Scientist: A phenylalanine on one of the target's helices sits in the middle of the site, with leucines nearby and a serine-rich loop to one side. The target is an antitoxin Xre/MbcA/ParS-like toxin-binding domain-containing protein from an Omnitrophica bacterium, possibly just one domain of it, and the binder is a nanobody.

Target: MTLETGLTIKEKSEKALEKNLSPEEIKDFKTALSGNSSPEESEKLRKGLETLFANLKPSEALEWIETMAPGAGDSLSPRLKILEGMNNDEIIANLRRGSAH

Starting nanobody: DVQLVESGGGSVQAGGSLRLSCAASGKPFFPIGMGWFRQAPGKEREGVAAGFRASGNKYYADSVKGRFTVSLDNAENTVYLQMNSLKPEDTALYYCAAAVIDFSSGRPIRLYDYWGQGTQVTVSS

Here is the predicted structure of the unmutated complex.
């Protein structure tokens, strides 16, 4: 069985939103993502972000967010991606490199 | 702005235990994950343990697996590190870190790293 494991990050993200939010809530979330932040939009953003991060890996959710709100430039954090995207083997390799005598 | 406040460092003998805590505050933000890094003198900073808010997944360096436990209190945006069976090799400056999405300032949505000032853990033989 070829599962939907081949879904793009866009497809995974959209399905997670559709399963958990109303069409109006999804519209509000996407609109808030594409604009500048404000206190008035904070709860719409929080609700959508909770949905994404509850249903996708952090790296997948962040990738979709970047495509929806480009221009995050120098604020992206490689350390979260290192911890999440590195399994224990890569973390172990980094630690052993530091302790190789 | 998000602020990280660490506590719980100190000195113990080998085999002892310590519990670190770190609370994140400030607004508005969405915390993705929180974790602990450490740096011993003359060494590079290295990851120790991390927890992710939504999935509940936790990650550990192999050198601490089975001895350290990370936990998150999502309601208080607080991460803990329970360190048991401490060894002299665990001596280091321990940093709390948080990856957050900040949406408070009228600026475009962005991911930010925040770091605590570090708390010293010293394990003597």
């Amino acid at each position: 069985m070829t599962l939907e494991t081949g879904l793009t990050i866009k497809e995974k993200s959209e399905k997670a939103l559709e399963k958990n939010l109303s069409p109006e809530e999804i519209k509000d979330f996407k609109t808030a993502l594409s604009g500048n932040s404000s206190p008035e939009e904070s709860e719409k953003l929080r609700k959508g972000l909770e949905t994404l991060f509850a249903n996708l890996k952090p790296s997948e959710a962040l990738e979709w967010i970047e495509t929806m709100a480009p221009g995050a430039g120098d604020s992206l954090s490689p350390r979260l991606k290192i911890l999440e995207g590195m399994n224990n083997d890569e973390i172990i390799a980094n630690l052993r490199r530091g302790s190789a005598h | 702005d998000v602020q990280l406040v660490e506590s719980g460092g100190g000195s113990v003998q080998a085999g002892g235990s310590l519990r670190l805590s770190c609370a994140a505050s400030g607004k508005p933000f969405f915390p993705i994950g929180m974790g602990w890094f450490r740096q011993a003198p003359g060494k590079e900073r290295e990851g120790v343990a991390a927890g992710f808010r939504a999935s509940g997944n936790k990650y550990y360096a192999d050198s601490v697996k089975g001895r350290f436990t990370v936990s998150l209190d999502n309601a208080e945006n607080t991460v803990y590190l329970q360190m048991n069976s401490l060894k002299p090799e665990d001596t280091a400056l321990y940093y709390c870190a948080a990856a957050v999405i900040d949406f408070s300032s009228g600026r475009p949505i962005r991911l930010y790293d925040y770091w605590g000032q570090g708390t010293q853990v010293t394990v003597s033989s």

Colleague: Every structure and binding outcome here is a prediction, untested by experiment. Numbering runs sequentially along each chain, with no antibody scheme, so that phenylalanine is target Phe53.

Scientist: What happens with Ile32Asp/Ile101Leu, in the nanobody's CDR1 and CDR3?

Colleague: The pair is predicted to weaken binding greatly. In the starting design, Ile32 rests against target Phe53 and Leu62, and Ile101 against target Leu49 and Phe53. The variant has no reliable pose. Burying a charge among those nonpolar residues is probably costly, though the leucine may share the blame.

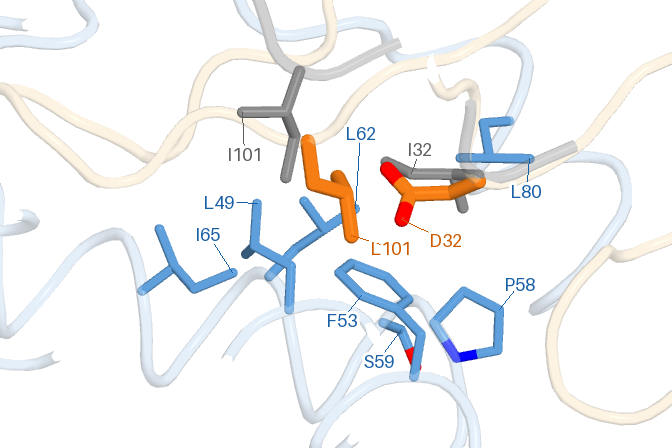
Ile32Asp/Ile101Leu is overlaid on the earlier pose near target Leu49, Phe53 and Leu62, with old side chains gray, new ones orange and target residues blue. Dashes in these pictures mark polar contacts in a single prediction; the text follows the consensus of the predictions, so the two can differ.

Scientist: And Phe52Asn, in CDR2?

Colleague: That is expected to hurt. The Phe52 ring lies against target Pro58 and Glu84, and with asparagine the binder cannot be placed with confidence. A small polar amide presumably cannot cover the same surface.

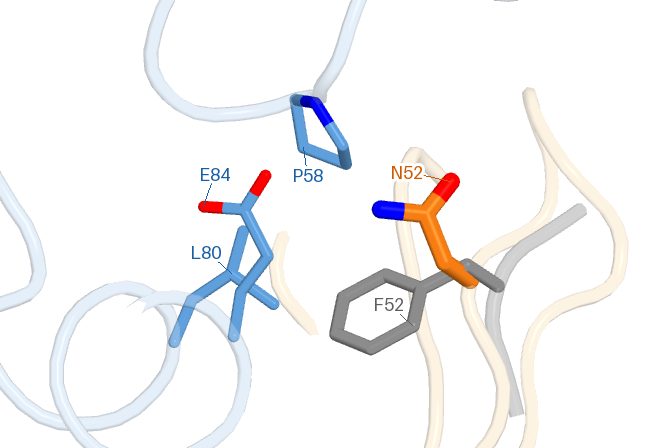
Phe52Asn is overlaid on the earlier pose beside target Pro58, Leu80 and Glu84.

Scientist: How does Phe29Tyr/Phe30Ile fare in CDR1?

Colleague: It is predicted to be strongly deleterious. Phe29 only grazes target Arg46, whereas Phe30 presses against target Leu49, Glu50 and Phe53. The variant's placement is uncertain. Losing the better-connected ring seems the likelier cause, but this pair cannot separate the two.

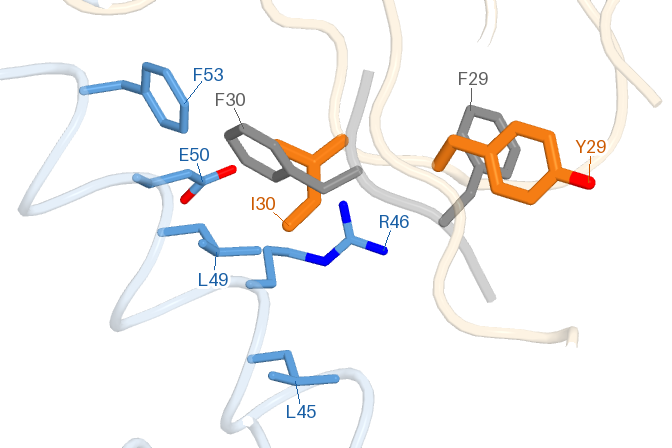
Phe29Tyr/Phe30Ile is shown with target Arg46, Leu49, Glu50 and Phe53.

Scientist: What about Pro28Asp, in the same loop?

Colleague: It is predicted to be neutral. Proline hardly reaches target Ser42, while aspartate forms a hydrogen bond with it. Meanwhile, binder Arg107 loses its backbone-to-backbone hydrogen bond with target Ser37, so gain and loss may cancel. The starting design remains the current lead.

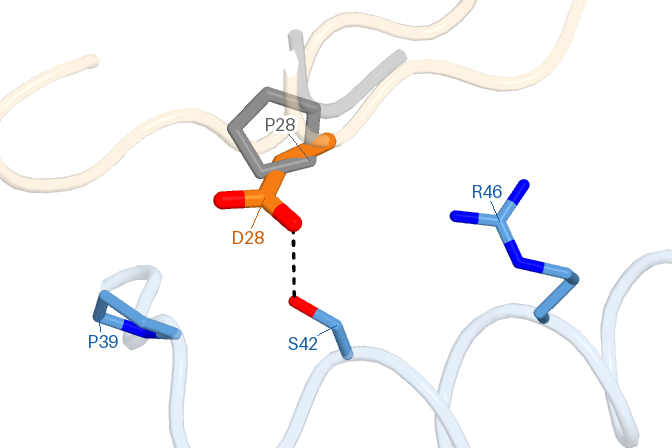
Pro28Asp is shown near target Pro39, Ser42 and Arg46.

Scientist: Does Arg107His, in CDR3, change anything?

Colleague: It is expected to make little difference. Both residues hydrogen-bond to target Ser37 through their backbone, which would explain why the side chain can be exchanged. The mutation is not kept.

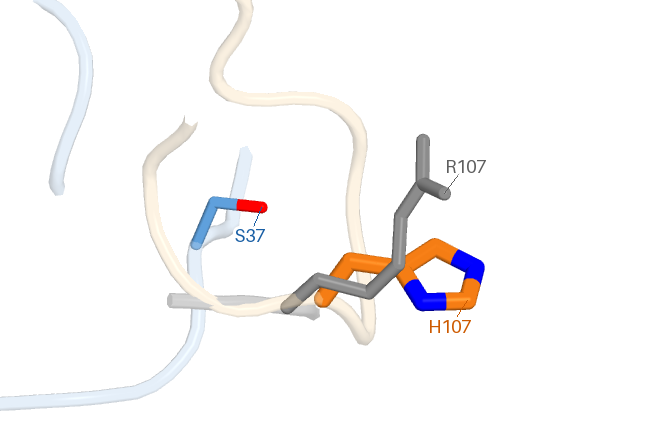
Arg107His is shown beside target Ser37.

Scientist: And Arg107Tyr/Ile109Val?

Colleague: Together they are predicted to weaken binding. In the current lead, Arg107 makes those backbone bonds and Ile109 nestles against target Ser37 and Leu45. No dependable pose emerges for the variant. Valine may be too short to fill the space, or tyrosine may fit less well than histidine.

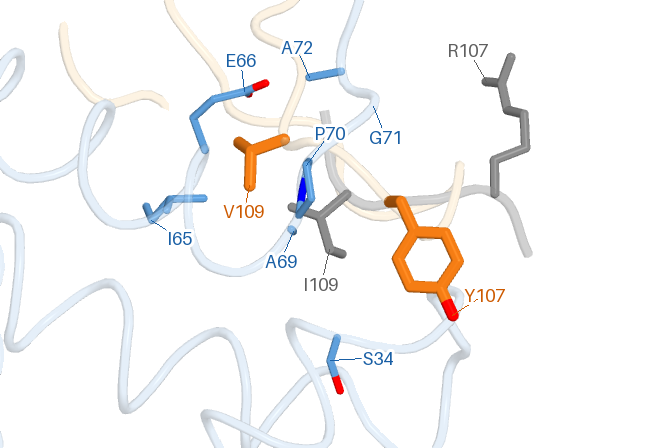
Arg107Tyr/Ile109Val is overlaid on the earlier pose near target Ser34, Ile65, Ala69 and Ala72.

Scientist: What do two lysines in CDR2 do, Phe52Lys/Tyr59Lys?

Colleague: They are expected to hurt badly. Phe52 normally covers target Pro58 and Glu84, and Tyr59 brushes target Leu83 and Glu84. With lysines, the arrangement of the complex is unresolved. A nearby glutamate might seem to invite positive charge, but this result and Phe52Asn suggest that the patch prefers a nonpolar surface.

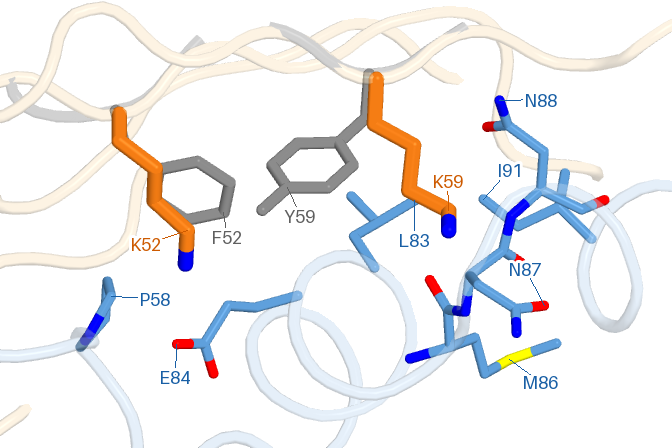
Phe52Lys/Tyr59Lys is overlaid on the earlier pose near target Pro58, Leu83 and Glu84.

Scientist: How about Arg53Thr/Ala54Thr, also in CDR2?

Colleague: The predicted effect is neutral. Binder Arg53 gives up its salt bridge to target Glu50, and Thr53 finds no lasting contact. Thr54 keeps the alanine's contacts with target Phe53 and Ala54 and adds hydrogen bonds to their backbone, while binder Ile109 gains target Leu33. Either the salt bridge matters little or these gains offset it. The current lead stays.

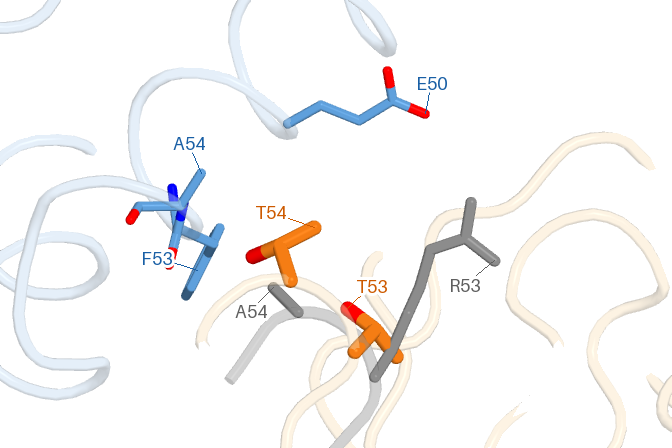
Arg53Thr/Ala54Thr is shown with target Glu50, Phe53 and Ala54.

Scientist: What comes of Asp113Gln, in CDR3?

Colleague: It is predicted to be deleterious. Asp113 forms a salt bridge with target Arg79, and the glutamine variant has no trustworthy pose. Glutamine is longer and uncharged, so it probably suits this spot less well.

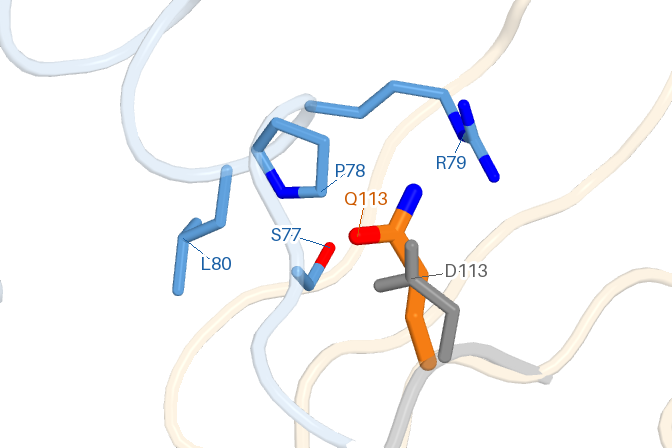
Asp113Gln is overlaid on the earlier pose near target Ser77, Arg79 and Leu80.

Scientist: And Ser104Trp, in that same loop?

Colleague: The mutation is expected to hurt. Ser104 makes only glancing contact with target Ser37, and tryptophan leaves the docking uncertain. Its bulk might crowd the target's loop, but the contacts do not establish a cause.

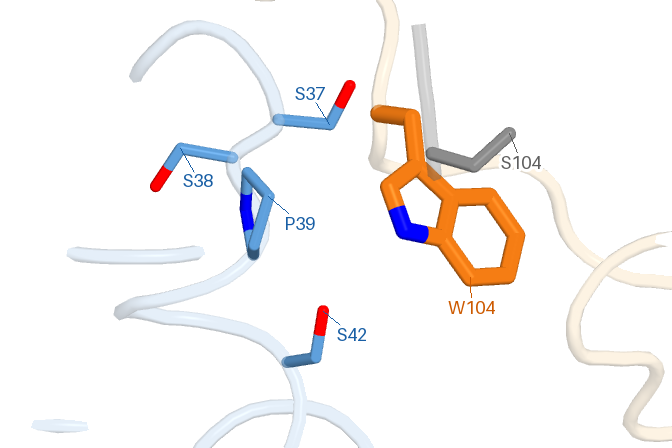
Ser104Trp is overlaid on the earlier pose near target Ser37, Ser38, Pro39 and Ser42.

Scientist: What about Arg53Ser/Phe103Trp, in CDR2 and CDR3?

Colleague: This pair is predicted to strengthen binding and becomes the current lead. Ser53 loses the salt bridge to target Glu50 and has no stable contact. Phe103 sits against target Ser42, Leu45, Arg46 and Leu49, with a backbone hydrogen bond to Ser37. Trp103 keeps those four neighbors, trades that bond for packing against Ser37, and hydrogen-bonds to Ser42. The pose shifts, bringing binder Leu111 against target Arg79. Tryptophan's larger ring and polar NH plausibly suit this partly polar patch, though neither mutation is assessed alone.

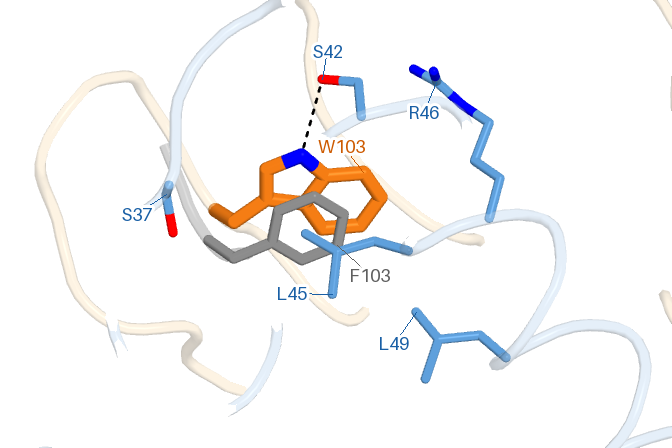
Phe103Trp is shown among target Ser37, Ser42, Leu45, Arg46 and Leu49, with the old binder overlaid on the new pose.

Scientist: On that background, what does Pro28Thr/Phe30Gln do?

Colleague: It is predicted to weaken binding sharply. Pro28 only skims target Ser42 and Arg46, while Phe30 still lies across target Leu49, Glu50 and Phe53. The variant cannot be positioned reliably. Since aspartate is tolerated at binder position 28, suspicion falls on the glutamine.

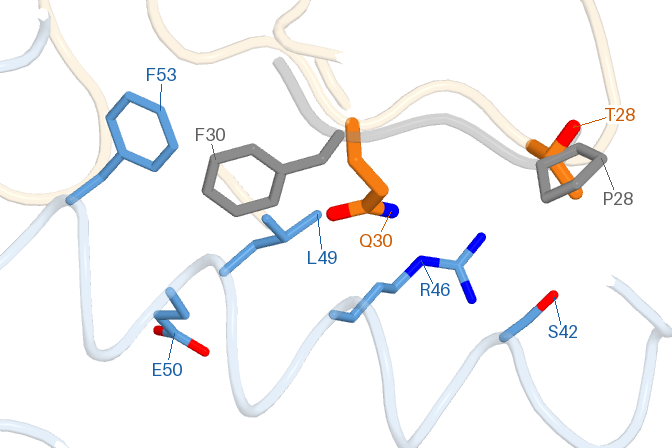
Pro28Thr/Phe30Gln is overlaid on the earlier pose near target Ser42, Arg46, Leu49 and Phe53.

Scientist: And Phe30Gln by itself?

Colleague: Alone, it is also expected to hurt severely. Again no convincing pose appears, so this mutation is enough to cause a large loss. A flexible polar side chain is probably a poor substitute for a ring against target Leu49 and Phe53.

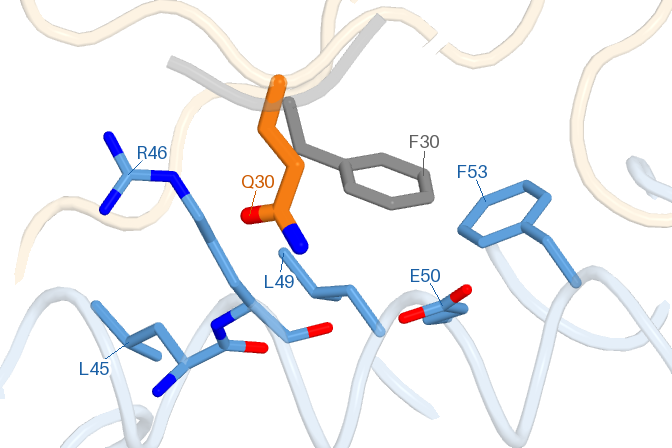
Phe30Gln is overlaid on the earlier pose beside target Leu49, Glu50 and Phe53.

Scientist: How does Pro108Gly, in CDR3, turn out?

Colleague: It is predicted to be beneficial and joins the current lead. Pro108 has no persistent target contact, whereas Gly108 forms a backbone-to-backbone hydrogen bond with target Ser37. Glycine has the backbone NH that proline lacks, and more freedom to bend, either of which could allow this bond. The pose shifts too: binder Phe37 gains target Leu83, binder Ala99 gains target Leu80, and binder Leu111 moves from target Arg79 to Leu62.

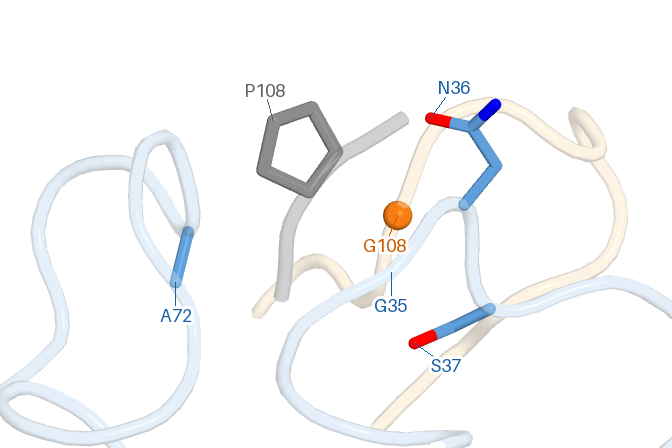
Pro108Gly is shown near target Gly35, Asn36, Ser37 and Ala72.

Scientist: What about a glycine in CDR2, Ala54Gly?

Colleague: That one is predicted to weaken binding. Binder Ala54 fits against target Phe53 and Ala54, which glycine scarcely reaches. Binder Phe37 also loses target Leu83. Binder Pro28 picks up target Pro39, and binder Tyr59 picks up target Asn88 and Ile91, apparently without compensating. The methyl group probably fills useful space.

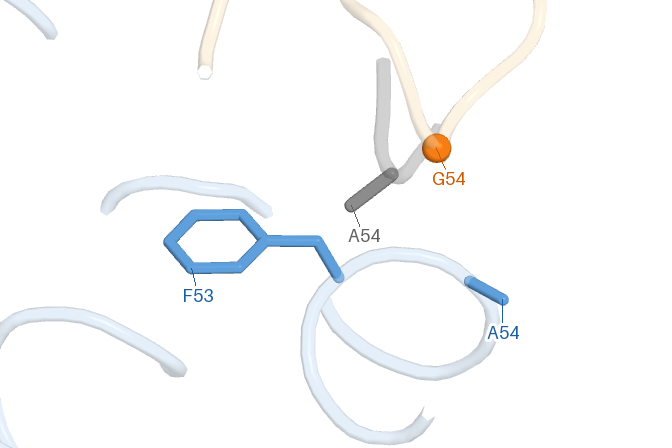
Ala54Gly is shown beside target Phe53 and Ala54, with the old binder overlaid on the new pose.

Scientist: And Ile109Leu, in CDR3?

Colleague: It is expected to hurt. Both side chains touch target Leu33, but the pose shifts, and binder Phe37 and Ala99 lose target Leu83 and Leu80, respectively. Moving the branch along the side chain may reseat the loop and disturb packing farther away.

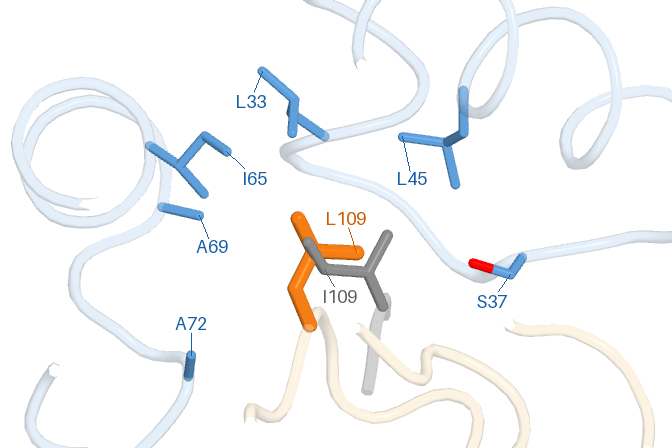
Ile109Leu is shown with target Leu33, Ser37, Leu45 and Ile65.

Scientist: What does Phe30Ile do on its own?

Colleague: It is predicted to be highly deleterious. Phe30 spans target Leu49, Glu50 and Phe53, and with isoleucine there is no credible pose. Taken with the glutamine result, this suggests that being nonpolar is not enough, and that the ring's size and flat shape matter.

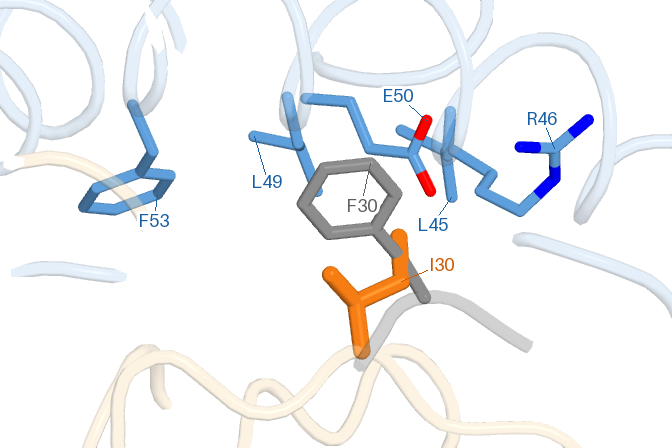
Phe30Ile is shown near target Leu49, Glu50 and Phe53.

Scientist: Which design comes out best overall?

Colleague: The one carrying Arg53Ser/Phe103Trp/Pro108Gly. It is predicted to bind far better than the starting design, although confidence in its interface is only moderate.

Final nanobody: DVQLVESGGGSVQAGGSLRLSCAASGKPFFPIGMGWFRQAPGKEREGVAAGFSASGNKYYADSVKGRFTVSLDNAENTVYLQMNSLKPEDTALYYCAAAVIDWSSGRGIRLYDYWGQGTQVTVSS

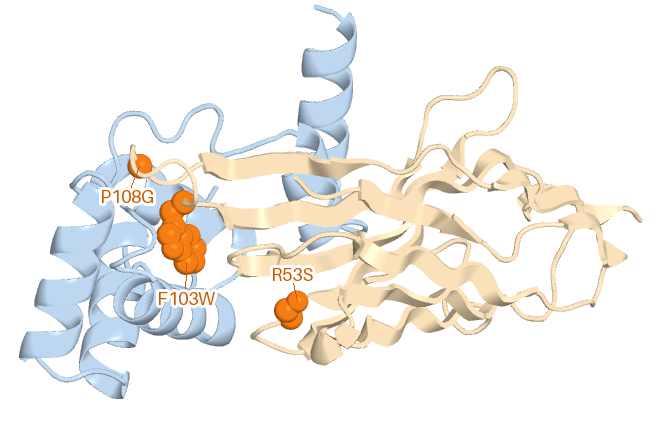
The final complex is shown with the target pale blue, the binder pale orange and the side chains that differ from the start as orange spheres.

Scientist: So what does this target want from a binder?

Colleague: The predictions favor nonpolar cover around target Leu49 and Phe53, with an aromatic ring at binder position 30, supported by Ile32, Ile101 and a small side chain at 54. They favor another ring at binder position 52, against target Pro58, Leu83 and Glu84.

In CDR3, they favor Gly108 for backbone bonding to target Ser37, and isoleucine at 109 beside target Leu33. Trp103 fits between target Ser42, Leu45, Arg46 and Leu49, though its predicted benefit is seen only together with Ser53. Aspartate is preferred over glutamine at binder position 113, where it finally hydrogen-bonds to target Ser77 in place of the original salt bridge. Binder positions 28, 53 and 107 appear more forgiving.

The changes to avoid, on these predictions, are removing the ring at binder position 30 or 52, putting tryptophan at 104, trimming 54 to glycine, swapping 109 to leucine and, probably, burying a charge at 32.